The target is a CBS domain-containing protein from Thermofilaceae.

Target sequence: MNVKSLTSREPIVVEIGTPLRVAAQIMVKEKIGFLPIVSPSDHRRVLGVISERDFVRAFAQHRGLDDLNVEDVGTMEGLVKIREDEEVSKAAQLMLEHNVRHLIVVDKNDKLVGVVSLRDIVKIEEILEHRSKS

Starting binder sequence: SNYDFDSEEDVDELFYIVFYDDDYDDDEKVVPKLLGLYLIFKFLPTPSVERLGEELVSYLEKYTDNGDLEAFEKALETIEEIYEEFERARQ

A model of the two together, with the target as the first chain:
Amino acid sequence: MNVKSLTSREPIVVEIGTPLRVAAQIMVKEKIGFLPIVSPSDHRRVLGVISERDFVRAFAQHRGLDDLNVEDVGTMEGLVKIREDEEVSKAAQLMLEHNVRHLIVVDKNDKLVGVVSLRDIVKIEEILEHRSKS
Amino acid sequence: SNYDFDSEEDVDELFYIVFYDDDYDDDEKVVPKLLGLYLIFKFLPTPSVERLGEELVSYLEKYTDNGDLEAFEKALETIEEIYEEFERARQ
Repeated sequence: MNVKSLTSREPIVVEIGTPLRVAAQIMVKEKIGFLPIVSPSDHRRVLGVISERDFVRAFAQHRGLDDLNVEDVGTMEGLVKIREDEEVSKAAQLMLEHNVRHLIVVDKNDKLVGVVSLRDIVKIEEILEHRSKS
Repeated sequence: SNYDFDSEEDVDELFYIVFYDDDYDDDEKVVPKLLGLYLIFKFLPTPSVERLGEELVSYLEKYTDNGDLEAFEKALETIEEIYEEFERARQ
């Protein structure tokens, strides 16, 4: 099973320069905990990621959300990505190796096509295991 | 930003999300909790809230520095105490 088959919707993103408080508002409104940080000129060009873990770290260091942008808090280097044509088992391996719960999914041109989460993998593996037993 | 959370009414909405919204996908609801705390510290910086806030930061540092899951659970409990202090002091 390819990683692309697990992406059920296009990811909600934020542009570099977005205030951290605005990113928090988006996460609350959309009920999500992970946002790709993208170029304003190309929303398929991923520059970084920000997750709920990054908010915890920022809050611990600053006791607030003021005067920070997403790139000040998020992971802007060493992004963990996976190609959409890779196997789901590779996604799970990368999540374990890098201690992350989400991966950026890219096409052959390194352009954003989606996000995959550990929850997505666990859910589909349970469904597939049930069907193979029946 | 057109949609800043900056009022006591926004704390009430975040309180509802944190304690009562069963449709929220984030299991720990970390971001709504922290956003609500940011507003509580802004609108109700009492000695009790500030003390709980310092305790919270100590637990969060242990979690982020060391992966201390027990400290994270204590942080979540402290967050709930801060929300309860806000409700009590405002009423």

All structures and effects on binding here are computed rather than measured, and each outcome reflects how a model rates the predicted interface.

The first round makes the substitutions P32A and E80K in the binder, and predicted affinity increases. In the binder's second helix, alanine rests against target V28 as proline did, while position 80 has no steady target contact before or after. Binder D23 gains a salt bridge to target K31. Alanine may suit the helix better, but the two substitutions cannot be credited separately. Both are carried forward.

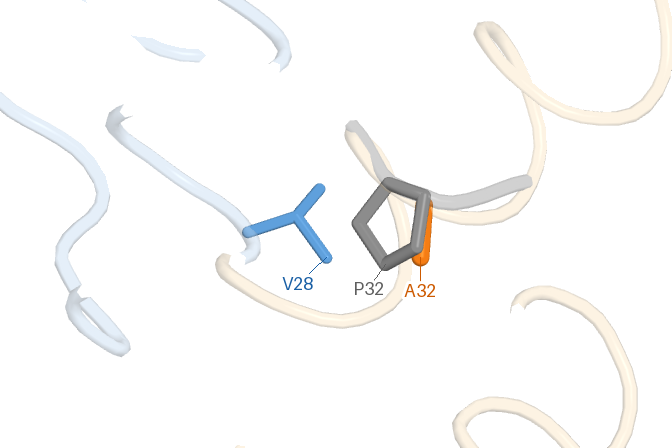
P32A beside target V28, with the old side chain in gray, the new one in orange and target residues in blue. These views use one predicted model apiece and draw its polar contacts as dashes; the text goes by what most predictions agree on, which may be fewer bonds.

With D25E, the binder is inferior by the score to the best design so far. The aspartate, in a loop, packs against target R119 and forms a salt bridge with it. Glutamate keeps the packing but loses the bridge, and binder D27 loses its own bridge to target R101. The charge is unchanged, so the extra methylene probably misplaces the carboxylate. D25 stays.

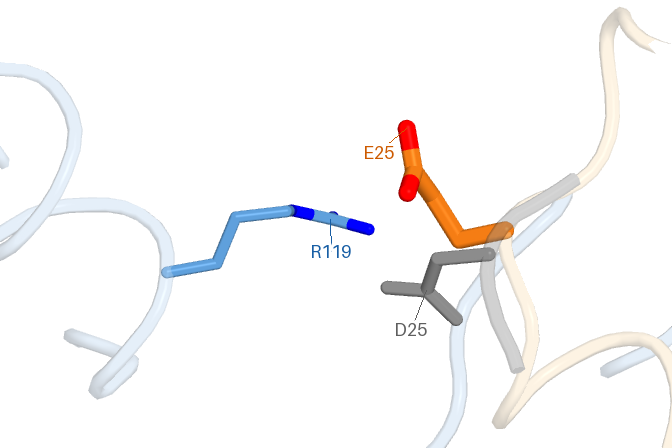
D25E and target R119.

Y3L leaves predicted affinity about the same. Near the binder's N-terminus, tyrosine lies against target Q25 and I26, whereas leucine meets K29 instead. This loop position appears not to need an aromatic ring, but the substitution brings no advantage and is not kept.

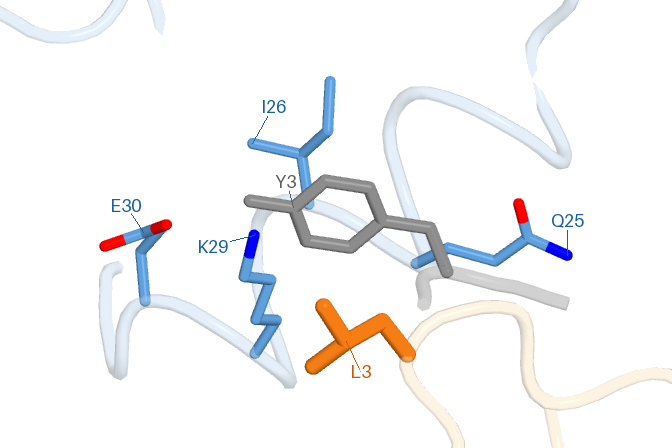
Y3L with target Q25, I26, K29 and E30.

The next round combines Y3V, D23W and D27R, and the model finds binding far less likely. It cannot place the variant reliably, so only the old contacts offer clues. Binder D23 and D27 form salt bridges with target K31 and R101, respectively. Tryptophan cannot supply the first, and arginine would bring like charges together at the second. Either could matter, as could the valine, and all three are discarded.

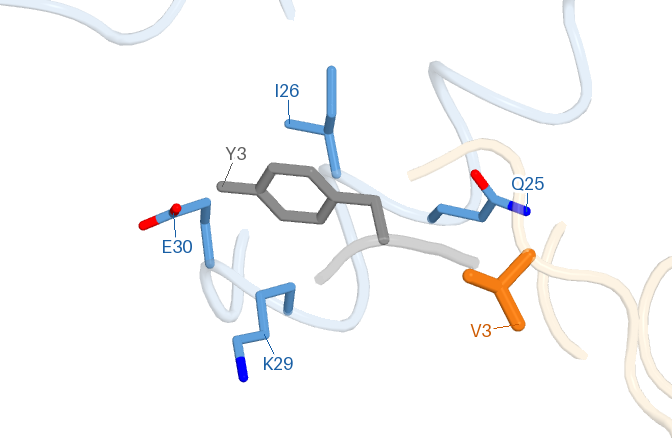
Y3V, overlaid on the earlier design's pose, with target Q25, I26, K29 and E30.

F5Y, L35Y and Y38E together lower predicted affinity sharply, and the binder's position becomes uncertain. The original residues all touch the same target helix: F5 at Q25 and V28, L35 at Q25, and Y38 at R21. Y38 also packs against target L65 and D66 and hydrogen-bonds to the latter, an acid likely to repel glutamate. The blame cannot be divided, and none is retained.

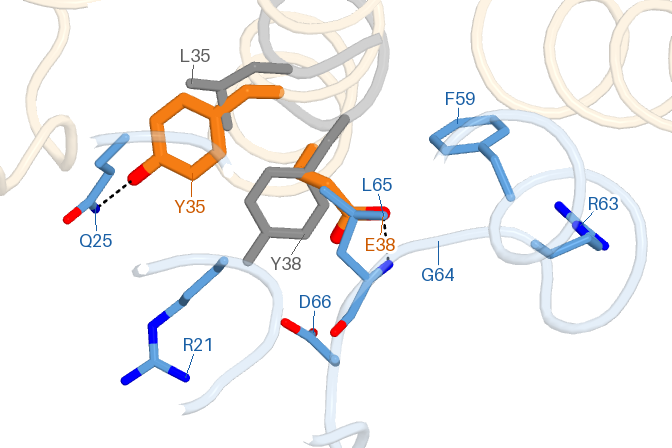
Y38E and L35Y with target R21, Q25, F59, L65 and D66.

A variant carrying Y3L, L34I and V57I is level by the score with the best design so far. At binder position 34, leucine touches target F55, V56 and F59, while isoleucine touches F59 and L65. In the third helix, valine 57 only grazes target F59 and A60, but isoleucine packs against both and R63. Leucine 3 just brushes target K29. These hydrophobic exchanges seem to redistribute contact without net benefit, and they are set aside.

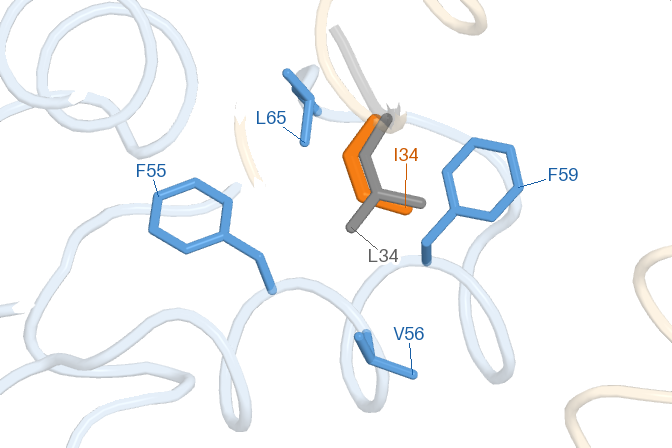
L34I among target F55, V56, F59 and L65.

Pairing D25W with V57R makes the design far inferior by the score. Tryptophan gives up the salt bridge to target R119 and finds no lasting contact. The new arginine hydrogen-bonds to the target backbone at F59 and H62, but binder L60 and E61 lose their packing on target A60. The added hydrogen bonds evidently do not offset the losses, and the pair is dropped.

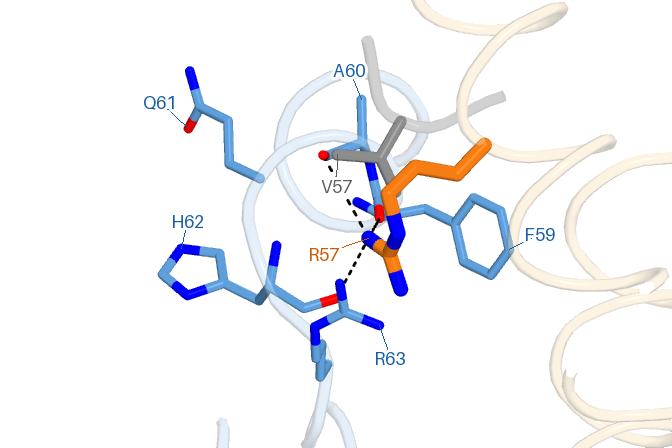
V57R beside target F59, A60, H62 and R63.

When Y3F, E28K and A32Q enter together, predicted affinity decreases steeply and no dependable pose emerges. Binder E28 packs against target K31 and I32 and forms a salt bridge with R119, so lysine would add positive charge to an already basic patch. Glutamine might also crowd the spot where binder A32 meets target V28. Neither explanation is tested alone, and the best design so far stands.

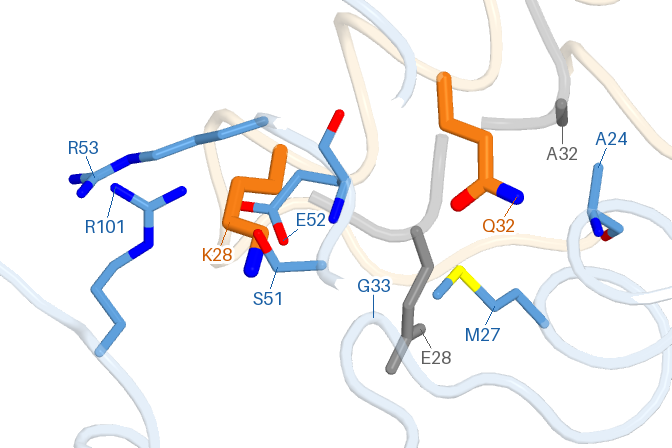
E28K and A32Q, overlaid on the earlier design's pose, with target A24, M27, E52, R53 and R101.

Y38L alone makes the binder much less likely to bind, by the model. Leucine keeps contact with target L65 and touches F59, but it loses R21 and D66, including the hydrogen bond. Several other binder residues lose packing too. Hydrophobicity alone seems insufficient at a site that uses tyrosine's reach and polar tip, so Y38 remains.

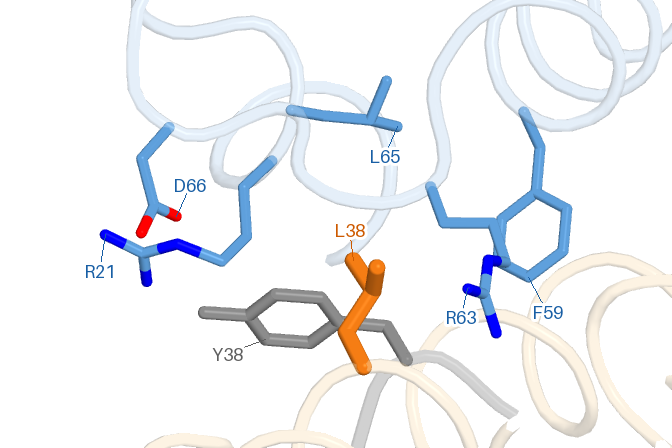
Y38L with target R21, F59, R63, L65 and D66.

The following round tries F41S with Y63K, and predicted affinity falls a long way. Binder F41 and Y63 cover target F59 and V56, respectively, and both give way to polar side chains. Lost hydrophobic cover or a disturbed binder fold could be responsible, but with no trustworthy pose the cause stays open. Both are rejected.

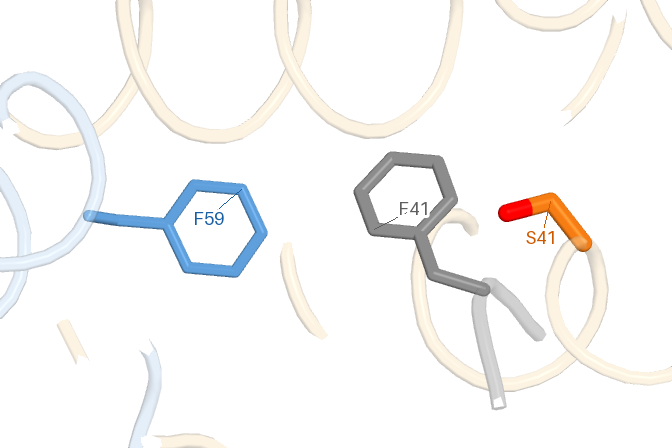
F41S, overlaid on the earlier design's pose, beside target F59.

Y3W with D27R proves far inferior by the score, and the model cannot settle on a placement. Arginine would relieve the like-charge contact between binder D27 and target E52, but at the cost of the salt bridge to target R101. Both variants containing D27R fare badly, which casts suspicion on it, although both also alter position 3. Neither substitution is adopted.

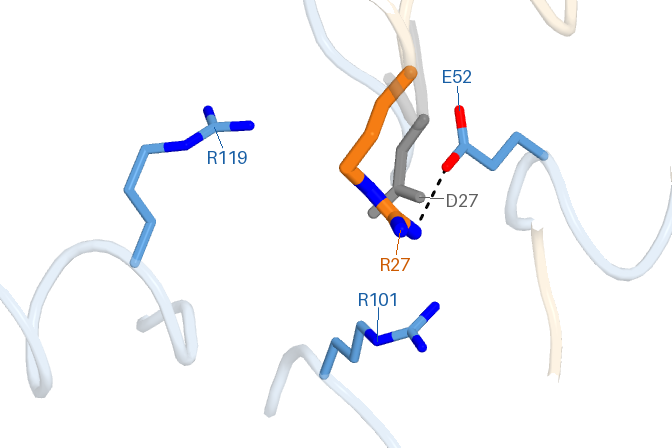
D27R with target E52, R101 and R119.

For I17D, F41I and T64V, the model again rates binding far less likely and leaves the pose unresolved. Binder I17 only skims target V28, F41 lies on target F59, and T64 meets target V56 and R57. An aspartate in place of a hydrophobic residue in the first helix might unsettle the binder itself, but the contacts do not identify a cause. The set is abandoned.

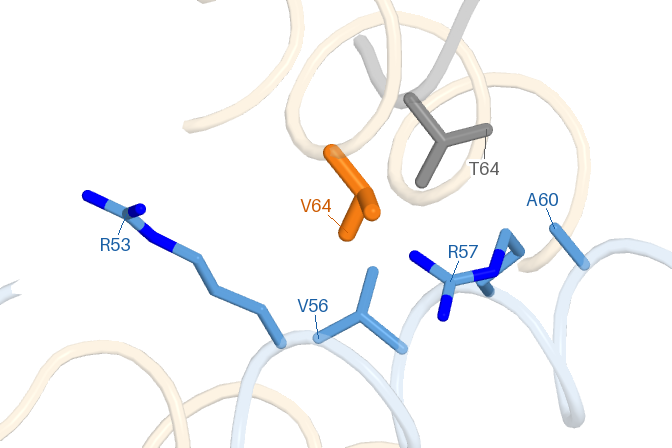
T64V, overlaid on the earlier design's pose, with target R53, V56, R57 and A60.

Tested by itself, F5Y produces a large decrease in predicted affinity. Tyrosine retains phenylalanine's packing on target Q25 and V28, adds K29 and makes a backbone hydrogen bond to Q25. Farther away, binder D23 loses its salt bridge to target K31, and binder D27 its packing on target E52. The local contacts do not explain so large a drop, though the hydroxyl may shift how the binder sits. F5 is kept.

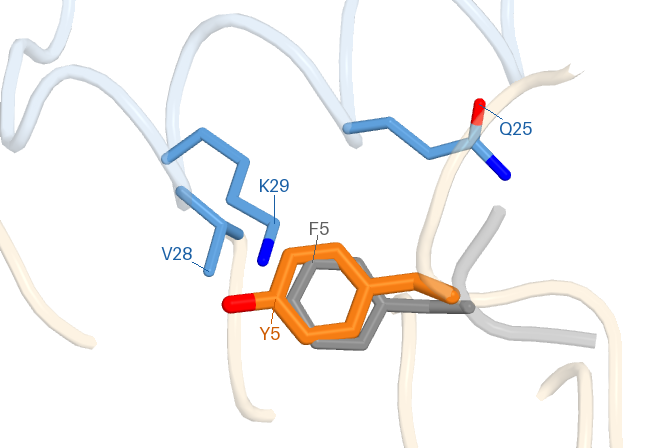
F5Y against target Q25, V28 and K29.

With E28A, F41Q and T46S, the design is superior by the score. Alanine keeps the packing on target K31 and I32 but gives up the salt bridge to R119, as does binder D25. Glutamine 41 no longer touches target F59, position 46 remains without steady target contact, and binder F72 gains packing on target V56. These contacts do not clearly explain the gain, but they show that neither E28 nor F41 is indispensable. All three substitutions join the best design so far.

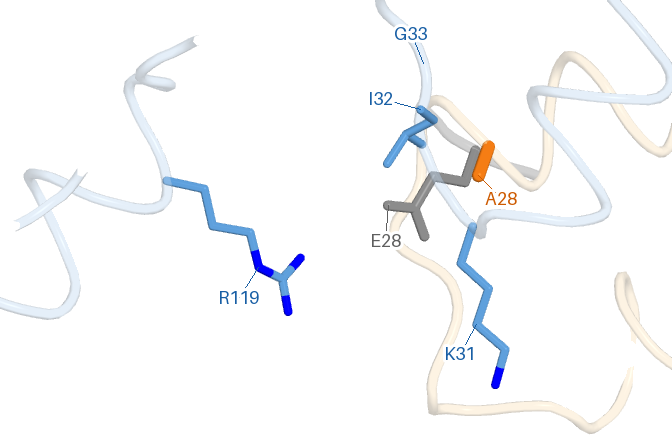
E28A with target K31, I32, G33 and R119.

Adding D6N makes binding more likely, by the model. Aspartate and asparagine alike only brush target Q25 from the binder's N-terminal loop. Elsewhere, binder D25 recovers its salt bridge to target R119 and binder V57 packs on target F59, while binder L60 and Y63 lose contacts. Removing the charge may help indirectly by changing how the loop settles. N6 is carried forward.

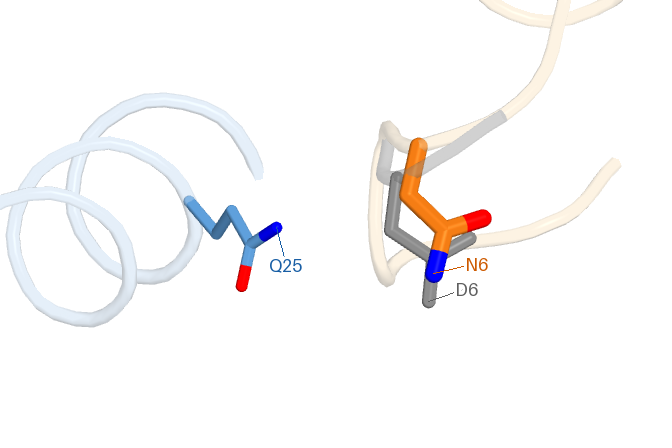
D6N beside target Q25.

After L35G, predicted affinity decreases greatly. Leucine packs against target Q25, whereas glycine makes no steady contact. Nearby, binder F5 slips from target V28 and K29 toward R21, and binder Y38 loses its contact with that arginine. Glycine probably leaves a gap and loosens the second helix, so L35 is retained.

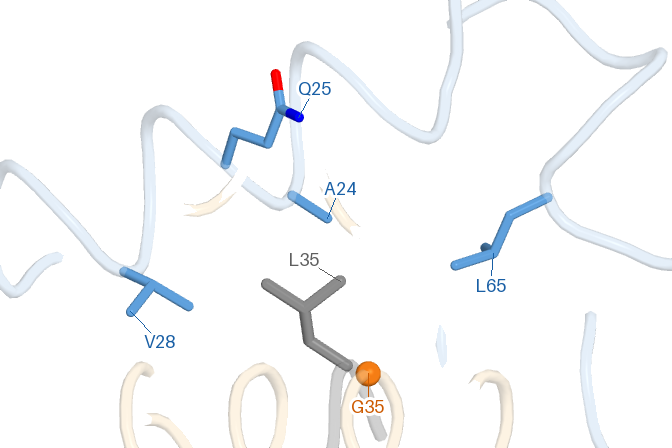
L35G with target A24, Q25, V28 and L65.

The best design overall carries D6N, E28A, P32A, F41Q, T46S and E80K. It is far superior to the start by the score, and its interface is predicted with confidence.

Final binder sequence: SNYDFNSEEDVDELFYIVFYDDDYDDDAKVVAKLLGLYLIQKFLPSPSVERLGEELVSYLEKYTDNGDLEAFEKALETIKEIYEEFERARQ

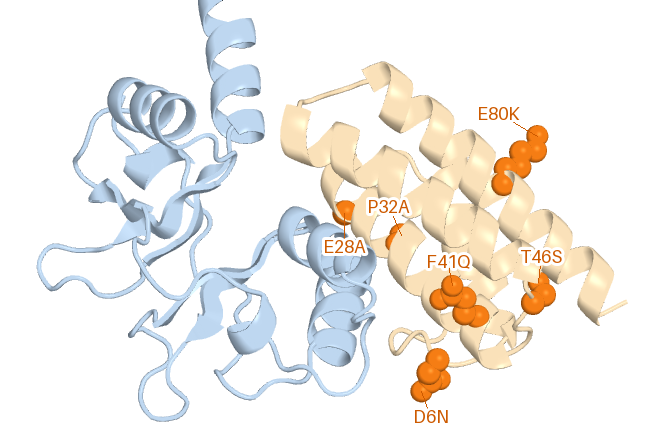
The final complex, with the target in pale blue, the binder in pale orange and the side chains that differ from the start as orange spheres.

Against this target, the predictions favor a binder helix with a largely nonpolar face. Binder V31 and A32 cover target V28, while L34 and L37 meet target F59, supported by V57 and L60 on the F59 and V56 patch. The clearest preferences, each from a single substitution, are phenylalanine over tyrosine at binder position 5, leucine over glycine at 35, and tyrosine over leucine at 38, where it reaches target R21, L65 and D66. Neutral asparagine is preferred to aspartate at binder position 6.

Beside this face, the predictions favor aspartates at binder positions 23, 25 and 27, paired with target K31, R119 and R101. Length appears to matter at 25, where even glutamate is inferior. Alanine suffices at binder positions 28 and 32, position 41 can be polar, and position 3 accepts leucine. Positive charges at 27 or 28 and tryptophans at 23 or 25 look best avoided, though that evidence comes only from combined substitutions.